A tyrosine in a loop near the C-terminus of DNA-directed RNA polymerase subunit omega marks this site, offering a nanobody both a ring to lie against and a backbone to pair with.

The target: MLEPSIDLLQTKINSKYTLVTLSAKRARQISETKKVLVDNPKSHKYVGMALEEVYAEKLYLEEELSI

The starting nanobody: QVQLVESGGGSVQAGGSLRLSCAASGYTDNIVFTAWFRQAPGKGDERVAVIDSVLGNPNYADSVKGRFTISQDNAKNTVYLQMNSLKPEDTALYYCASLVLYEDGRLRYNWGQGTQVTVSS

Predicted starting complex, target first:
């Protein structure tokens, strides 16, 4: 059983420090793709748009298909 | 795609040290964090350490605090686990896992095959 448990993964994702890193990584992606996962973002800055995506729950842990 | 390869495992006497490496390749710019896990015989998985890819903030299980140190070298896409003051109960298969963010909003774990650490008394 080499897969991490879902509870351990969800706890880390909800961490305040993970939010900073997640937003930074997502902002860079938005700057490259110009695609935002929320409609009519209010922020003019990429990191603000990434935070809107997090708040709107547009970034999510993919369900694993099998063990 | 992210692939993770662990190395640095082996056999050591109690009180000894080992340094594990978790080398990442592929889609590595989008790693959010990397964690070390271990699985001892007959036991479930334990998350021993986690490091954030941007801020570098470490987090440790109580069982290894003060003995293990997680670090990273982003230029080499490698995460390290320095294990000091090893005990027989540290014997386990050690493996790393990275959380990766994809451009469609998916977050997915990728993990390696593991490296065996054996600590004899």
């Amino acid at each position: 059983m080499l897969e991490p448990s879902i509870d351990l993964l969800q706890t880390k994702i909800n961490s305040k420090y993970t939010l900073v890193t997640l937003s930074a990584k997502r902002a860079r992606q938005i700057s490259e793709t110009k695609k935002v996962l929320v409609d009519n973002p209010k922020s003019h800055k990429y990191v603000g748009m990434a935070l809107e995506e997090v708040y709107a729950e547009k970034l999510y842990l993919e369900e694993e298909l099998s063990i | 795609q992210v692939q993770l390869v662990e190395s640095g495992g082996g056999s050591v006497q109690a009180g000894g040290s080992l340094r594990l490496s978790c080398a990442a390749s592929g889609y590595t710019d989008n790693i959010v964090f990397t964690a070390w896990f271990r699985q001892a015989p007959g036991k479930g998985d334990e998350r021993v350490a986690v490091i954030d890819s941007v801020l570098g903030n470490p987090n440790y299980a109580d069982s290894v605090k003060g003995r293990f140190t997680i670090s990273q070298d982003n230029a080499k896409n490698t995460v390290y686990l320095q294990m000091n003051s090893l005990k027989p109960e540290d014997t386990a298969l050690y493996y790393c896992a990275s959380l990766v963010l994809y451009e469609d909003g998916r977050l997915r774990y990728n993990w390696g095959q593991g490296t065996q650490v054996t600590v004899s008394s």

All structures and outcomes here are computed, not measured. Residues are numbered sequentially along each chain, not by an antibody scheme.

At the start, the binder's CDR3 runs alongside that tyrosine, target Tyr60, and its neighbors Leu61 and Glu62. All three CDRs meet the target's helix between Tyr17 and Thr33. Each step makes one substitution in the running best, initially this design.

Q: Binder Phe33, in CDR1, rests against target Lys12 and Thr18. What does F33L do?

A: Predicted binding is about unchanged, so Phe33 stays. Leucine only grazes Thr18, which suggests that the ring's contacts are worth little in this pose.

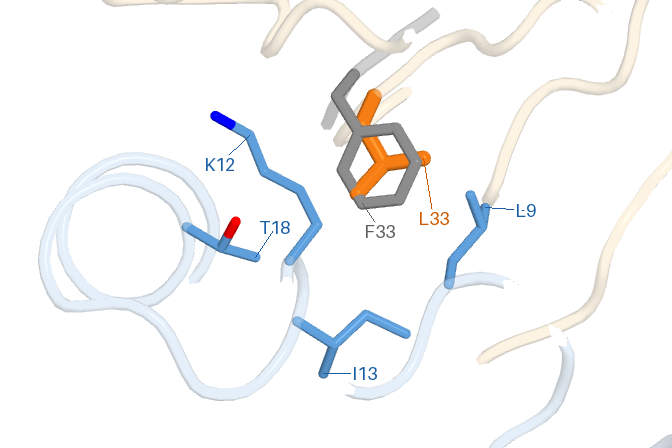
F33L near target Lys12, Ile13 and Thr18, with the old side chain gray, the new one orange and target residues blue. In every panel, a dashed line is a polar contact in that particular model; the text counts only contacts that most of the models share.

Q: Binder Asp104, in CDR3, lightly brushes target Leu37 and Tyr60. How does D104L fare?

A: The variant is expected to be a weaker binder and is dropped. Leucine makes the same faint contacts. Binder Trp111 gains target Pro4, but binder Asn30 and Glu103 lose interactions with target Gln29, and Glu103 loses its backbone hydrogen bond to target Arg26. The aspartate may help shape the loop for its neighbors.

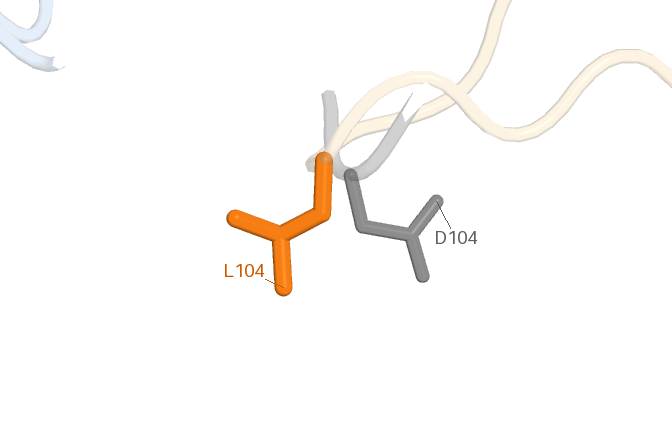
D104L, with no target residue close enough to be drawn.

Q: Binder Leu101, in CDR3, nestles among target Leu22, Lys25, Arg26 and Gln29, its backbone hydrogen-bonded to Gln29. What follows from L101H?

A: The calculation strongly disfavors it, and Leu101 stays. No reliable bound arrangement emerges. Lysine, arginine and glutamine have nonpolar stems beneath their polar tips, and these probably suit leucine better than a polar ring.

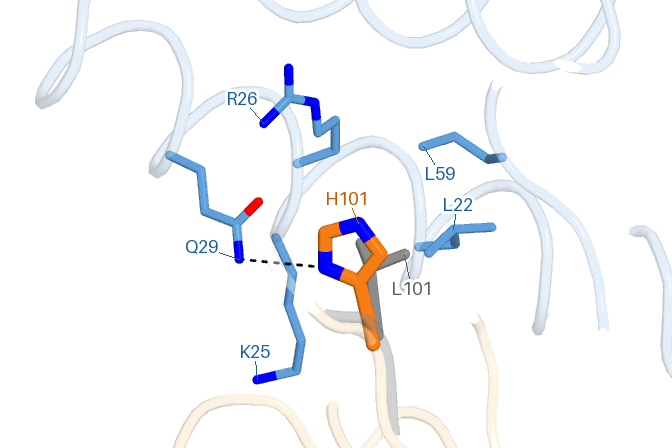
L101H among target Leu22, Lys25, Arg26 and Gln29.

Q: Next along CDR3, binder Tyr102 just reaches target Gln29. What about Y102H?

A: Predicted binding holds about level, and the substitution is not kept. Histidine also only skims Gln29, so the ring type seems to matter little. Binder Leu55 loses contact with target Tyr17 at no evident cost.

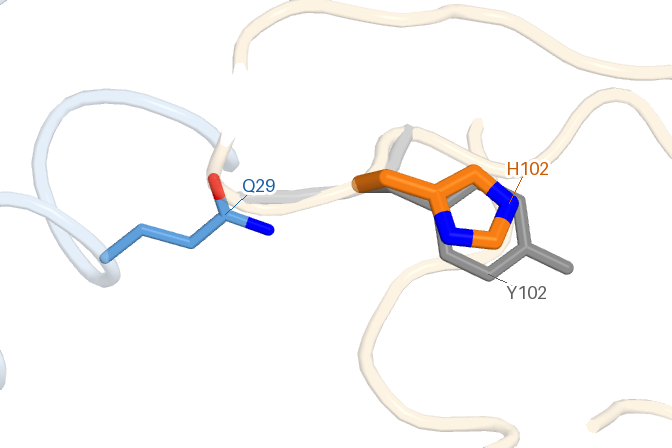
Y102H beside target Gln29.

Q: Binder Leu107, in CDR3, pairs its backbone with those of target Tyr60 and Glu62 and lies against Tyr60 and Leu61. What happens with L107E?

A: Predicted binding is sharply reduced, and the running best stands. The binder cannot be placed with confidence. A likely cause is the cost of confining a long, charged side chain in largely nonpolar surroundings.

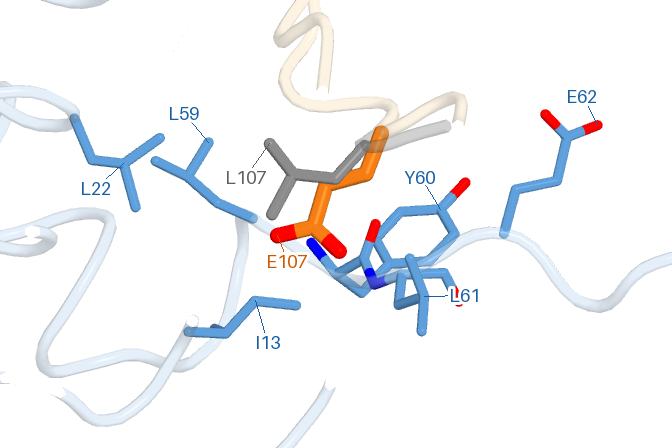
L107E laid onto the earlier design's pose, near target Leu22, Tyr60, Leu61 and Glu62.

Q: Y102F removes the hydroxyl from binder Tyr102, at the fringe of target Gln29. What is the result?

A: The calculation has no real preference, so tyrosine remains. Phenylalanine keeps the same glancing contact, again suggesting a position peripheral to the interface.

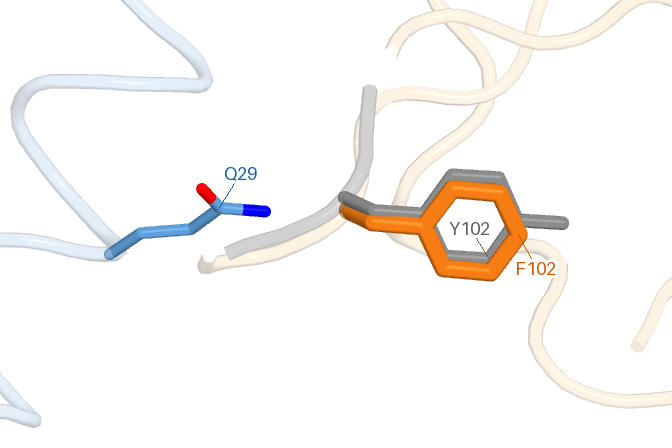
Y102F beside target Gln29.

Q: Binder Arg108, in CDR3, makes marginal contact with target Glu62. How does R108L compare?

A: It is expected to bind about as well and is not carried forward. Leucine does settle against Glu62, but that may merely offset losing a positive charge near an acidic stretch.

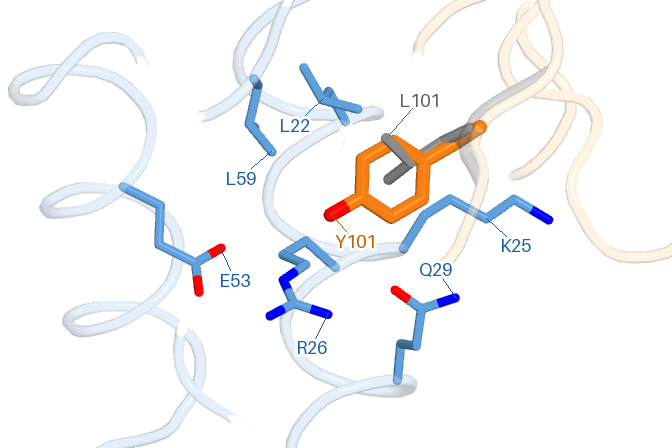
R108L near target Glu62, Glu63 and Glu64.

Q: Binder Ala97, at the base of CDR3, has no consistent contact with the target. What does A97S bring?

A: Predicted binding is essentially the same, and alanine stays. Serine finds no lasting partner on the target either, which probably explains the tie.

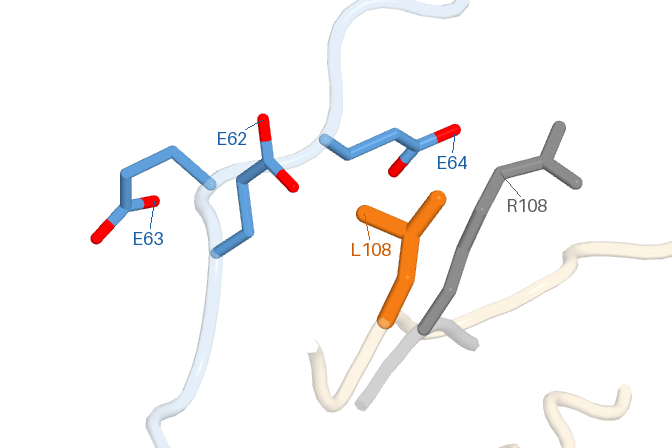
A97S with target Pro4.

Q: L107F puts a ring where binder Leu107 meets target Tyr60 and Leu61. How does this step turn out?

A: A much weaker binder is expected, and it is discarded. No dependable pose is found. Since phenylalanine is nonpolar like leucine, its bulk is the likely problem, perhaps forcing the paired backbones apart.

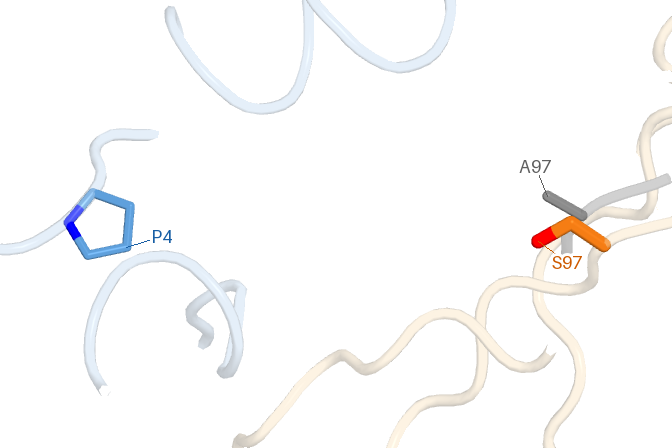
A97S is shown with target Pro4.



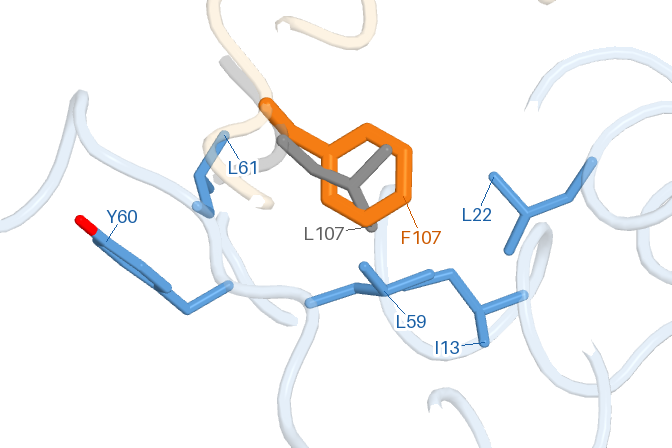
L107F among target Ile13, Leu22, Tyr60 and Leu61.

Q: L107S puts a short, polar side chain in place of that same leucine against target Tyr60 and Leu61. What changes?

A: Predicted binding is improved, and this becomes the running best. Serine keeps the backbone pairing with Tyr60 and Glu62 and adds a side-chain hydrogen bond to the backbone of Tyr60. The pose shifts. Binder Val32, Phe33 and Phe37 gain target Lys25, Tyr17 and Ile67, respectively, while binder Asp52 loses its hydrogen bond to target Thr21, and binder Val54 and Leu55 leave Thr21 and Tyr17. Taken with glutamate and phenylalanine, this suggests a tight space that tolerates leucine but prefers a small, neutral hydrogen-bonding group.

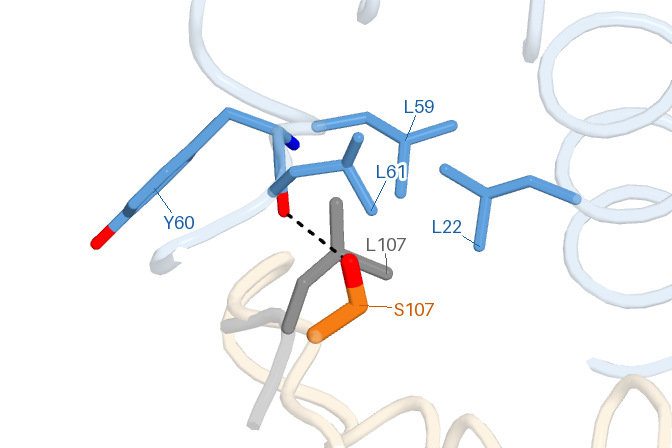
L107S near target Leu22, Leu59, Tyr60 and Leu61.

Q: Binder Asp29, in CDR1, hydrogen-bonds through its backbone to target Lys25. What does D29G do?

A: Little changes in predicted binding, so Asp29 remains. Glycine makes the same bond, which needs no side chain, and binder Arg106 picks up contact with target Tyr60.

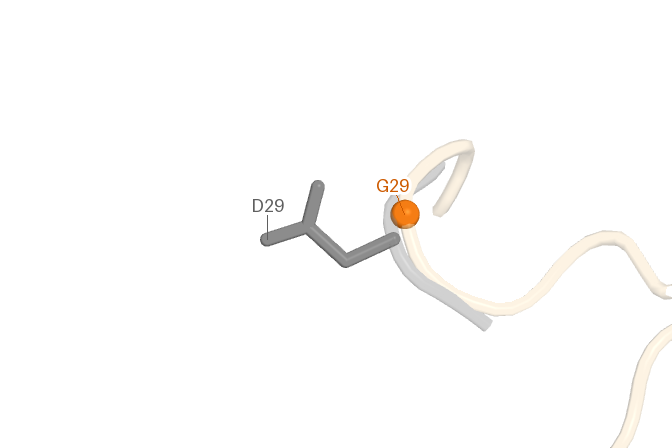
D29G, with no target residue near enough to be shown.

Q: With Ser107 in place, binder Phe33 lies against target Tyr17 and Thr18. How does F33L fare here?

A: It is favored by the calculation and joins L107S in the running best. Leucine keeps Tyr17 but not Thr18, and in the binder's framework Arg47 replaces Asp45 against target Ile67. The same substitution was neutral earlier, so its value probably depends on the shifted pose.

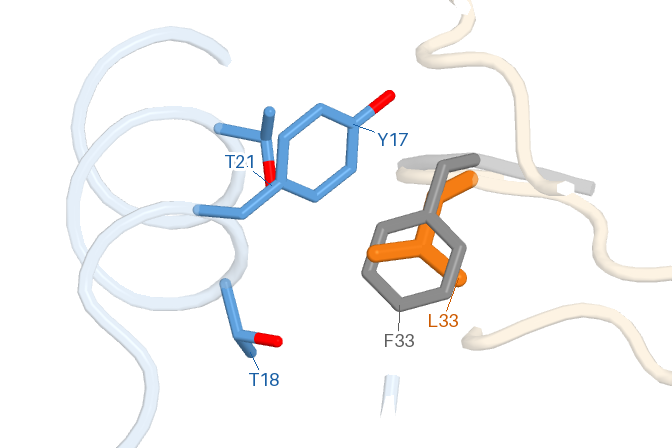
F33L near target Tyr17, Thr18 and Thr21.

Q: Binder Tyr109, in CDR3, now leans on target Leu65. What comes of Y109W?

A: Predicted binding stays about where it was, and tyrosine is retained. Tryptophan touches target Leu65 and Ile67 and hydrogen-bonds to the backbone of Glu63. Binder Leu33 gains target Thr18 and Thr21, and binder Ser107 gains target Leu61. These added contacts do not explain the tie.

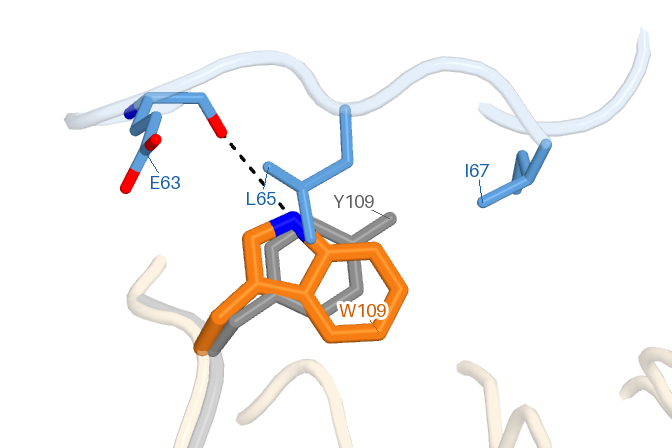
Y109W near target Glu63, Leu65 and Ile67.

Q: Binder Leu55, in CDR2, has no persistent target contact in the running best. What is the effect of L55F?

A: The variant is expected to be a stronger binder, and the substitution is kept. Phenylalanine reaches target Ala24, binder Val54 meets Ala24 and Lys25, and binder Asp52 hydrogen-bonds to target Tyr17. The larger ring plausibly covers helix surface left open by the small alanine, helping to seat CDR2.

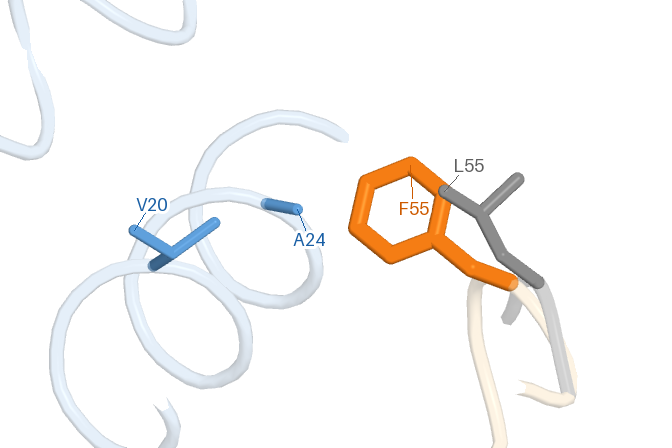
L55F near target Val20 and Ala24.

Q: Binder Gly105, in CDR3, pairs backbone to backbone with target Tyr60. What happens with G105F?

A: Predicted binding falls steeply, so glycine stays. The pairing survives, and the ring contacts target Arg26, Leu37 and Leu59. However, binder Leu101 loses its contact with target Lys25 and its hydrogen bond to Gln29, and binder Arg47 loses its bond to the backbone of target Ile67. The ring may crowd Leu101, or the loop may need glycine's flexibility.

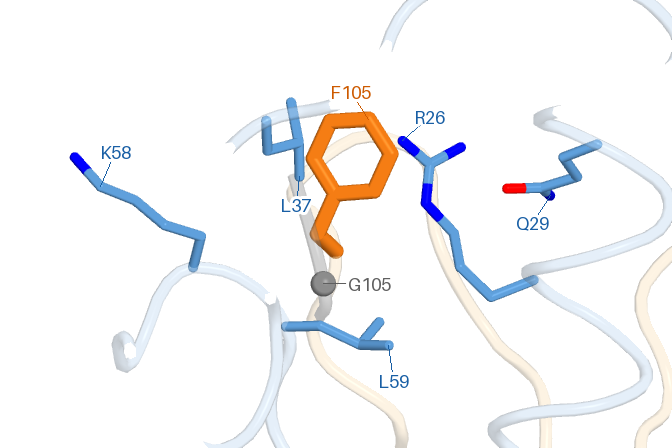
G105F near target Arg26, Gln29, Leu37 and Leu59.

Q: Which design is best overall?

A: The one carrying L107S, F33L and L55F. Its predicted binding is far better than that of the start, and its interface is modelled with confidence.

Its sequence: QVQLVESGGGSVQAGGSLRLSCAASGYTDNIVLTAWFRQAPGKGDERVAVIDSVFGNPNYADSVKGRFTISQDNAKNTVYLQMNSLKPEDTALYYCASLVLYEDGRSRYNWGQGTQVTVSS

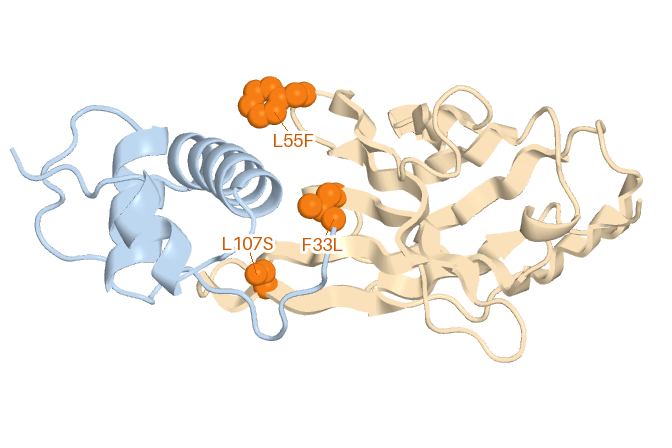
The whole final complex, with the target pale blue, the binder pale orange and the side chains that differ from the start as orange spheres.

Q: What does this target want from a binder?

A: The predictions favor a CDR3 that pairs its backbone with target Tyr60 and Glu62, with glycine at binder position 105 and a small, hydrogen-bonding serine at 107. Binder Arg106 and Arg108 form salt bridges to Glu62 in the final model. Against the helix, the predictions favor leucine at binder position 101 and, once Ser107 is present, leucine at 33 beside target Tyr17 and phenylalanine at 55 over target Ala24.

They disfavor rings at binder positions 101, 105 and 107, glutamate at 107, and leucine in place of Asp104. The substitutions tried at 29, 97, 102, 108 and 109 make little difference, and extra contacts alone do not ensure better predicted binding.